# Antibody Fv design against a DUF5348 domain-containing protein from Bacillota

Target sequence: MFGILIFNGDRPDIALEDGTLYGGLHCGDCFRYYADGWLHVRLEYNEDEWVLVCHENPIPIKYGTQVNL

Starting Fv (heavy chain H: and light chain L:, each numbered sequentially): VH: EVQLEESGGGLVTPGGSLRLSCAASGYTFSKSGMSWVRQTPEKRLEWVAFIRKDGSKKSYPDTVKGRFTISRDDAKNTLYLQMSSLQSEDTAMYYCTRNYWYYIAYWGRGTTLTVSS VL: QAVVTQESALTTSPGETVTLTCRSSTGAIVDGAVVNWVQEKPDHLFTGLIGAFGKREAGVPVRFSGSLIGGKAALTITGAQTEDEAIYFCALLLRRHWVFGGGTKLTVL

All structures and binding outcomes here come from computed predictions of the interface, not from measurements.

## The CDR3 loops

The first variant makes the change H:N99H in CDR-H3, where the asparagine only grazes target E17, D18 and G19. As long as H:N99H is included, the binder is predicted to track the starting design closely. The histidine rests against G19, while H:Y100 loses contact with target E17, so gain and loss may cancel. The starting design remains the current lead.

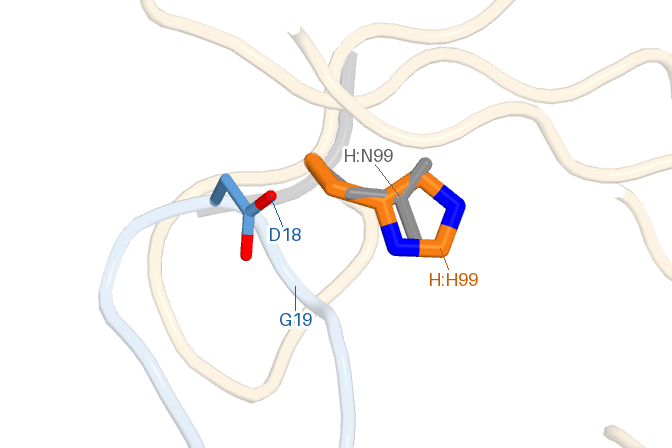
H:N99H beside target D18 and G19, with the old side chain in gray, the new one in orange and target residues in blue. Each close-up shows one of several predicted models, with close polar atoms joined by dashes; only those that persist from model to model count as bonds in the text.

L:R96H replaces a CDR-L3 arginine that brushes target L21, Y22 and G23. When it is introduced, predicted binding improves greatly, and this variant becomes the current lead. The histidine makes no steady target contact, but neighboring L:R95 now lies against target N8. Removing a long, charged side chain with little to do may let the loop settle, though the contacts hardly explain so large a gain.

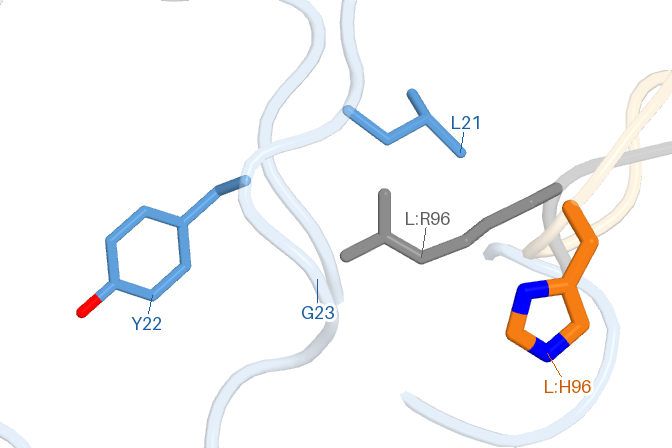
L:R96H with target L21, Y22 and G23.

H:N99V puts a branched hydrophobic residue in place of the asparagine that skirts target E17, D18 and G19. Introduced into this binder, it is a major setback for predicted binding. The valine only grazes D18 and G19. L:R95 gains a salt bridge with target D10, but H:K53 loses its backbone hydrogen bond to D18, and H:W101 comes away from target G3 and A15. In this setting, valine seems to disturb the surrounding contacts.

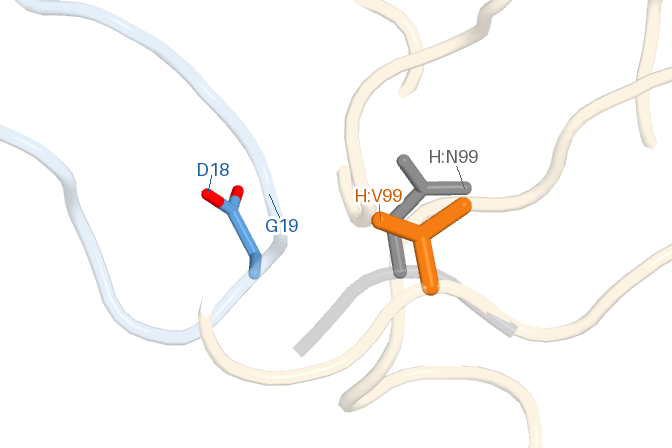
H:N99V with target D18 and G19.

L:R95G removes a side chain that lies against target N8, at a position that also forms a backbone hydrogen bond with N8. With this change, the binder is expected to fall far short of the current lead. The backbone bond survives, but the packing goes, as do the H:R52 salt bridge with target D18 and the H:W101 contact with target A15. Glycine may leave the loop too flexible to hold the pose.

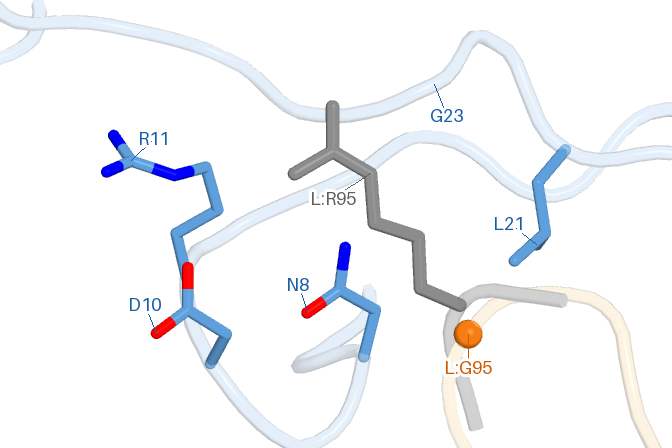
L:R95G with target N8, D10, R11, L21 and G23.

## The CDR2 loops and their neighbors

L:F53Y adds a hydroxyl to the CDR-L2 ring that sits against target I6, Y63 and G64. When it enters the current lead, modelled binding declines. The tyrosine keeps the same partners, while L:R95 shifts from target N8 to a salt bridge with D10. A polar group may be unwelcome on this largely hydrophobic patch, although the contacts show no clear cause.

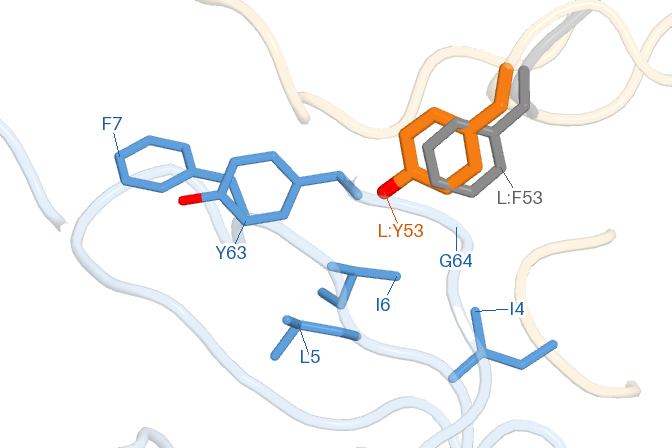
L:F53Y with target I4, L5, I6, F7, Y63 and G64.

The next variant combines H:K53R, H:Y100E and L:L93I. The lysine touches target D18 and shares a backbone hydrogen bond with it, the tyrosine lies against target E17, and the leucine meets target L21. Together the changes are a large setback for predicted binding. L:I93 still reaches L21, but H:R53 touches D18 without the hydrogen bond, and H:E100 has no steady contact. H:W101 also loses its backbone bond with E17, and L:R95 leaves target N8. Repulsion between the new glutamate and E17 is plausible, but no single change can be blamed.

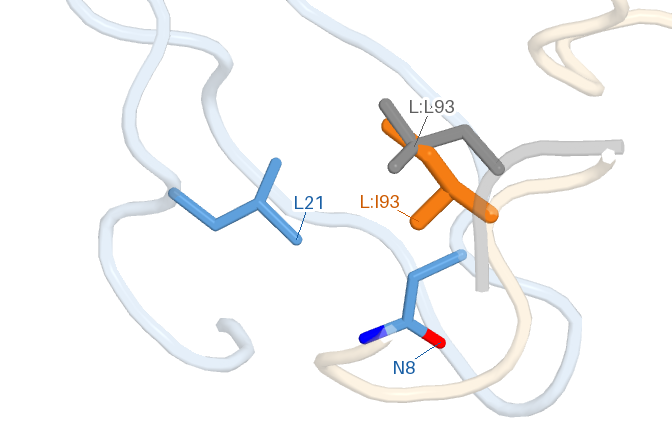
L:L93I with target N8 and L21.

H:K53D reverses the charge of the CDR-H2 lysine that contacts target D18. With it included, the binder is predicted to underperform the current lead by a wide margin. The complex cannot be placed with confidence, so no new contacts can be read. An aspartate facing the acidic E17–D18 stretch would probably be repelled.

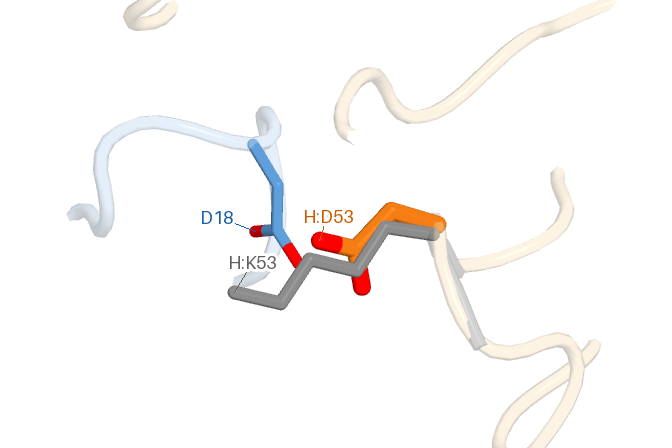
H:K53D with target D18.

## CDR-H3 and the loops around it

H:W101G strips away the tryptophan that spreads across target G3, I4, A15, L16 and E17 and forms a backbone hydrogen bond with E17. When it is introduced, computed binding drops sharply. Glycine keeps that bond and adds another with target G19, but the ring's packing is gone. H:Y100 also leaves E17, and L:R95 leaves target N8. Backbone bonds apparently cannot replace the burial of a large aromatic surface.

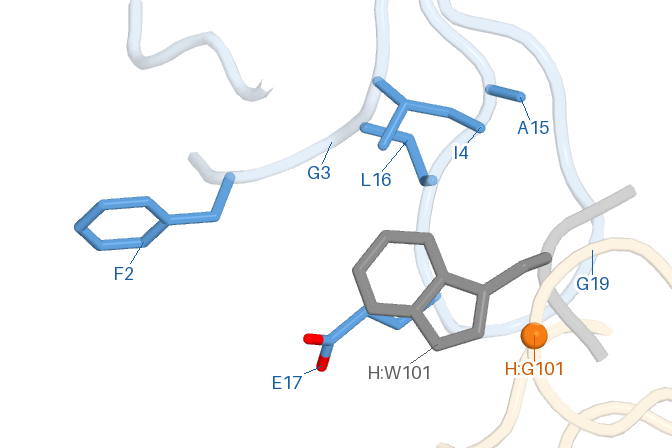
H:W101G with target F2, G3, I4, A15, L16, E17 and G19.

H:Y102V shrinks the adjacent residue, which in the current lead rests on target I4 and A15. Introduced into this binder, it is a large improvement for predicted binding and is carried forward. The valine only skims target I6 and A15, so added contact is not the explanation. A compact, nonpolar side chain may simply fit this hydrophobic strand surface with less crowding.

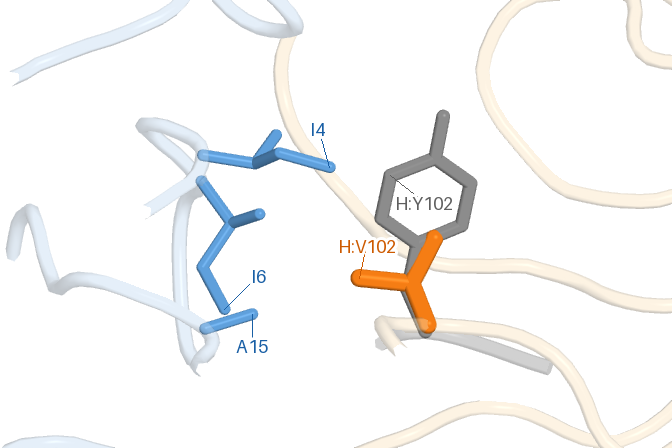
H:Y102V with target I4, I6 and A15.

H:R52S, H:N99V and L:A33L arrive together. The arginine forms a salt bridge with target D18 and lies against T20, the asparagine grazes target E17, D18 and G19, and the alanine just reaches target F7. With this combination, the binder is predicted to outbind the current lead, and all three changes are kept.

L:L33 now sits against F7, H:K57 meets T20, and H:V102 meets target I4. H:S52 gives up the salt bridge, and H:V99 still touches the target only lightly. The added packing may outweigh the lost charge pair, but credit cannot be divided. H:N99V did badly alone in an earlier lead, so either its effect depends on its surroundings or the other changes compensate.

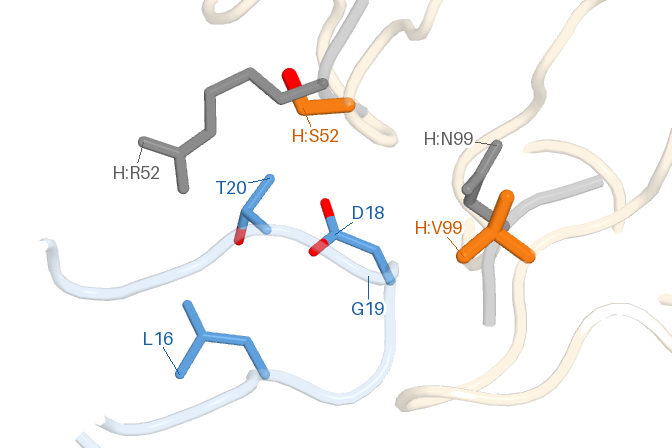
H:R52S and H:N99V with target L16, D18, G19 and T20.

## Around target I6 and F7

L:L33Y enlarges the new CDR-L1 leucine that contacts target F7. When it is introduced, predicted binding holds steady, and the leucine stays. Tyrosine touches both F7 and target G9, but L:V30 loses F7, which suggests that one contact is traded for another.

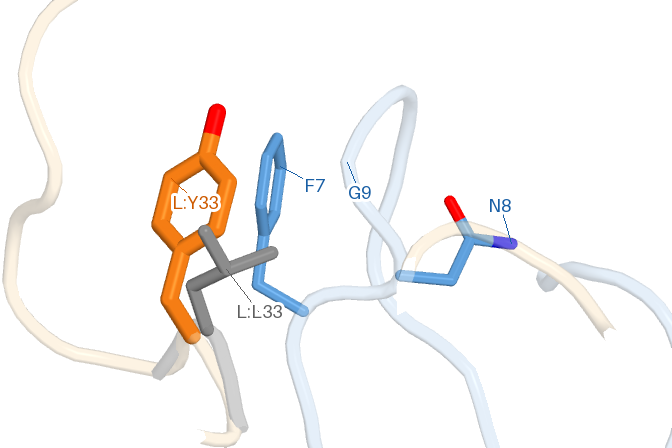
L:L33Y with target F7, N8 and G9.

Another variant joins H:S52R, L:F53L and L:R95N. In the current lead, the serine brushes target D18 and T20, and the phenylalanine covers target I4, I6, Y63 and G64. The arginine has a backbone hydrogen bond with target N8 and a salt bridge with D10. Introduced together, the changes are a severe setback for modelled binding.

H:R52 regains its D18 salt bridge and T20 contact, H:Y100 hydrogen-bonds to target E17, and L:H96 reaches target L21. However, L:L53 loses I4 and I6, L:N95 keeps only the backbone bond, H:K57 leaves T20, and H:V102 leaves I4. The lost hydrophobic packing and D10 pairing probably outweigh the gains, though the shares are unknown.

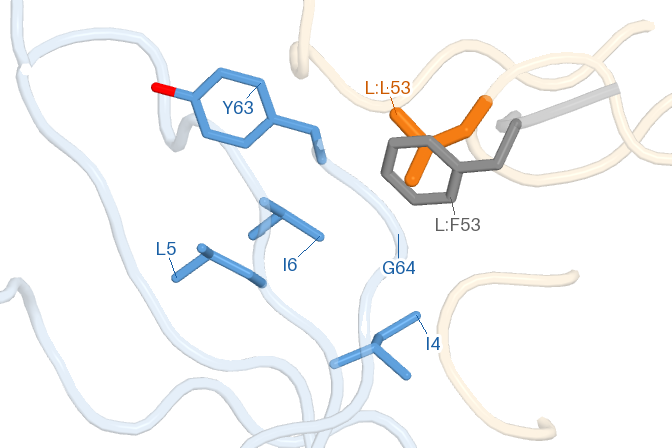
L:F53L with target I4, L5, I6, Y63 and G64.

L:G32T, L:L33K and L:V34D rewrite a stretch of CDR-L1. The glycine forms a backbone hydrogen bond with target F7, the leucine lies against that same residue, and the valine meets target I6. As long as these changes are included, the binder is expected to trail the current lead badly. No reliable bound arrangement emerges. Placing charges against I6 and F7 is a likely cause, although losing the glycine may also matter.

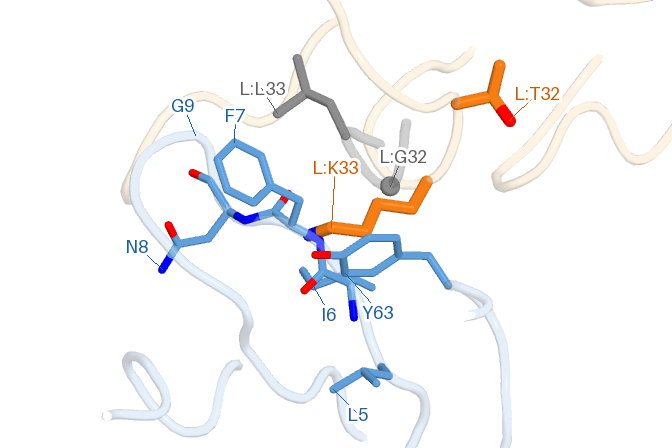
L:L33K and L:G32T, laid onto the earlier design's pose, with target L5, I6, F7, N8, G9 and Y63.

L:V30M lengthens another side chain that touches target F7. When it is introduced, computed binding is essentially unchanged, and the valine is retained. Methionine makes the same contact, so either hydrophobic residue seems adequate.

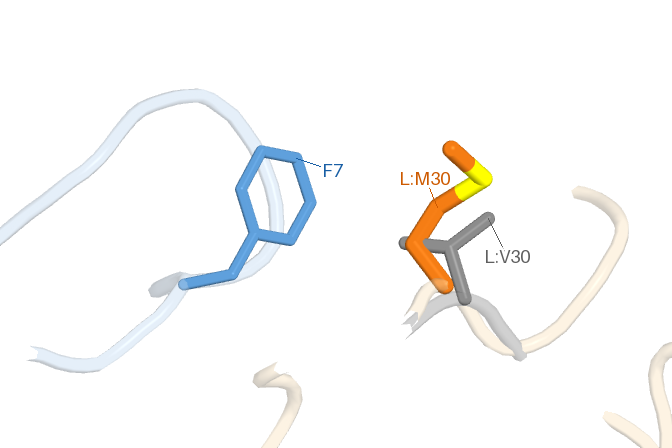
L:V30M with target F7.

L:G32F puts a ring on the glycine whose backbone bonds with target F7. Introduced into this binder, it is a setback for predicted binding. The ring contacts F7 and target Y63, but the hydrogen bond disappears, L:V30 loses F7, and H:V102 moves from target I4 to I6. Glycine probably allows a close backbone approach that is worth more than the added packing.

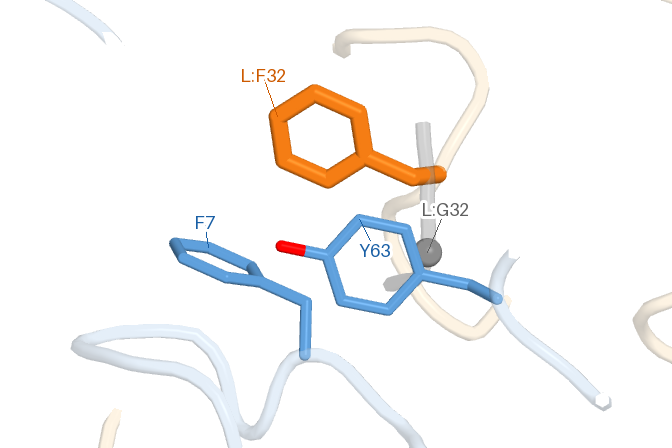
L:G32F with target F7 and Y63.

## The target's D18–T20 loop and hydrophobic patch

H:G33A adds a methyl group to the CDR-H1 glycine that forms a backbone hydrogen bond with target D18. With it included, the binder is predicted to underperform the current lead heavily. Alanine only grazes D18 and G19, and the bond is lost. So are the H:K53 bond to D18 and the contacts of H:Y100 with target E17 and H:V102 with target I4. There seems to be no room here for even a small side chain.

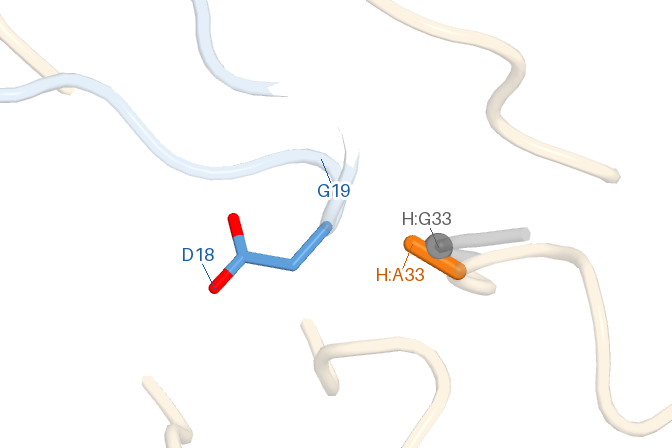
H:G33A with target D18 and G19.

L:F53L now appears alone, replacing the ring that spans target I4, I6, Y63 and G64. When it is introduced, predicted binding declines. Leucine retains only Y63 and G64, and H:V102 also loses I4, although H:W101 picks up target F2. Leucine appears too small to bridge the patch. The decline is milder than in the earlier combination, suggesting that the other changes there added to the cost.

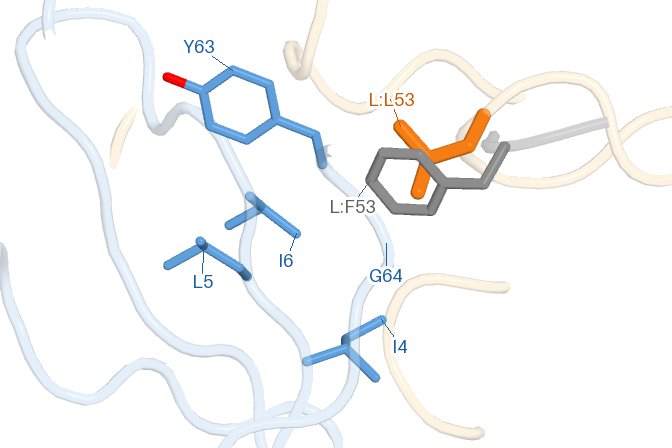
L:F53L with target I4, L5, I6, Y63 and G64.

H:F50L replaces the CDR-H2 phenylalanine that lies against target G19 and T20. Introduced into this binder, it is a setback for modelled binding. Leucine hardly reaches either residue. H:K57 trades its T20 contact for a hydrogen bond to the backbone of target L21, H:V99 settles against G19, and H:V102 loses target I4. A flat ring probably covers the exposed backbone at G19 better than a branched chain does.

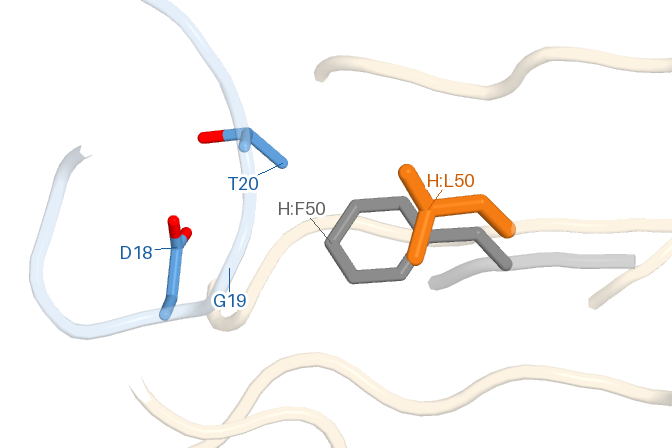
H:F50L with target D18, G19 and T20.

## The final design

The best design overall carries H:R52S, H:N99V, H:Y102V, L:A33L and L:R96H. It is predicted to bind far better than the starting Fv, and its interface is modelled with confidence.

Final sequence: VH: EVQLEESGGGLVTPGGSLRLSCAASGYTFSKSGMSWVRQTPEKRLEWVAFISKDGSKKSYPDTVKGRFTISRDDAKNTLYLQMSSLQSEDTAMYYCTRVYWVYIAYWGRGTTLTVSS VL: QAVVTQESALTTSPGETVTLTCRSSTGAIVDGLVVNWVQEKPDHLFTGLIGAFGKREAGVPVRFSGSLIGGKAALTITGAQTEDEAIYFCALLLRHHWVFGGGTKLTVL

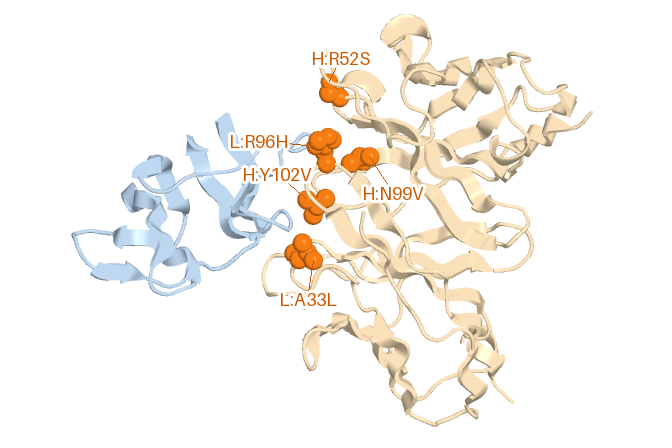
The whole final complex, with the target in pale blue, the binder in pale orange and side chains that differ from the start as orange spheres.

## What this target wants from a binder

The predictions favor hydrophobic cover on the target's strands. H:W101 supplies a large ring over G3, I4 and A15–E17, with compact valine preferred to tyrosine beside it at H:102. L:53 does best with phenylalanine across I4, I6, Y63 and G64. Target F7 accepts valine or methionine at L:30 and leucine or tyrosine at L:33, while L:V34 covers I6.

They also favor glycine at H:33 and L:32, where the binder's backbone bonds with target D18 and F7. Along the target's loops, H:F50 covers G19 and T20, H:K53 meets D18, and L:R95 engages N8 and D10. Histidine is preferred to arginine at L:96, and the H:R52 salt bridge can be given up, at least alongside H:N99V and L:A33L.

The changes to avoid, by these predictions, are side chains on either glycine, smaller residues at H:50, H:101, L:53 or L:95, a hydroxyl on the L:53 ring, and an acid at H:53. Charges facing target I6 and F7, or an acid beside target E17, also look unfavorable, though they appear only in combined variants.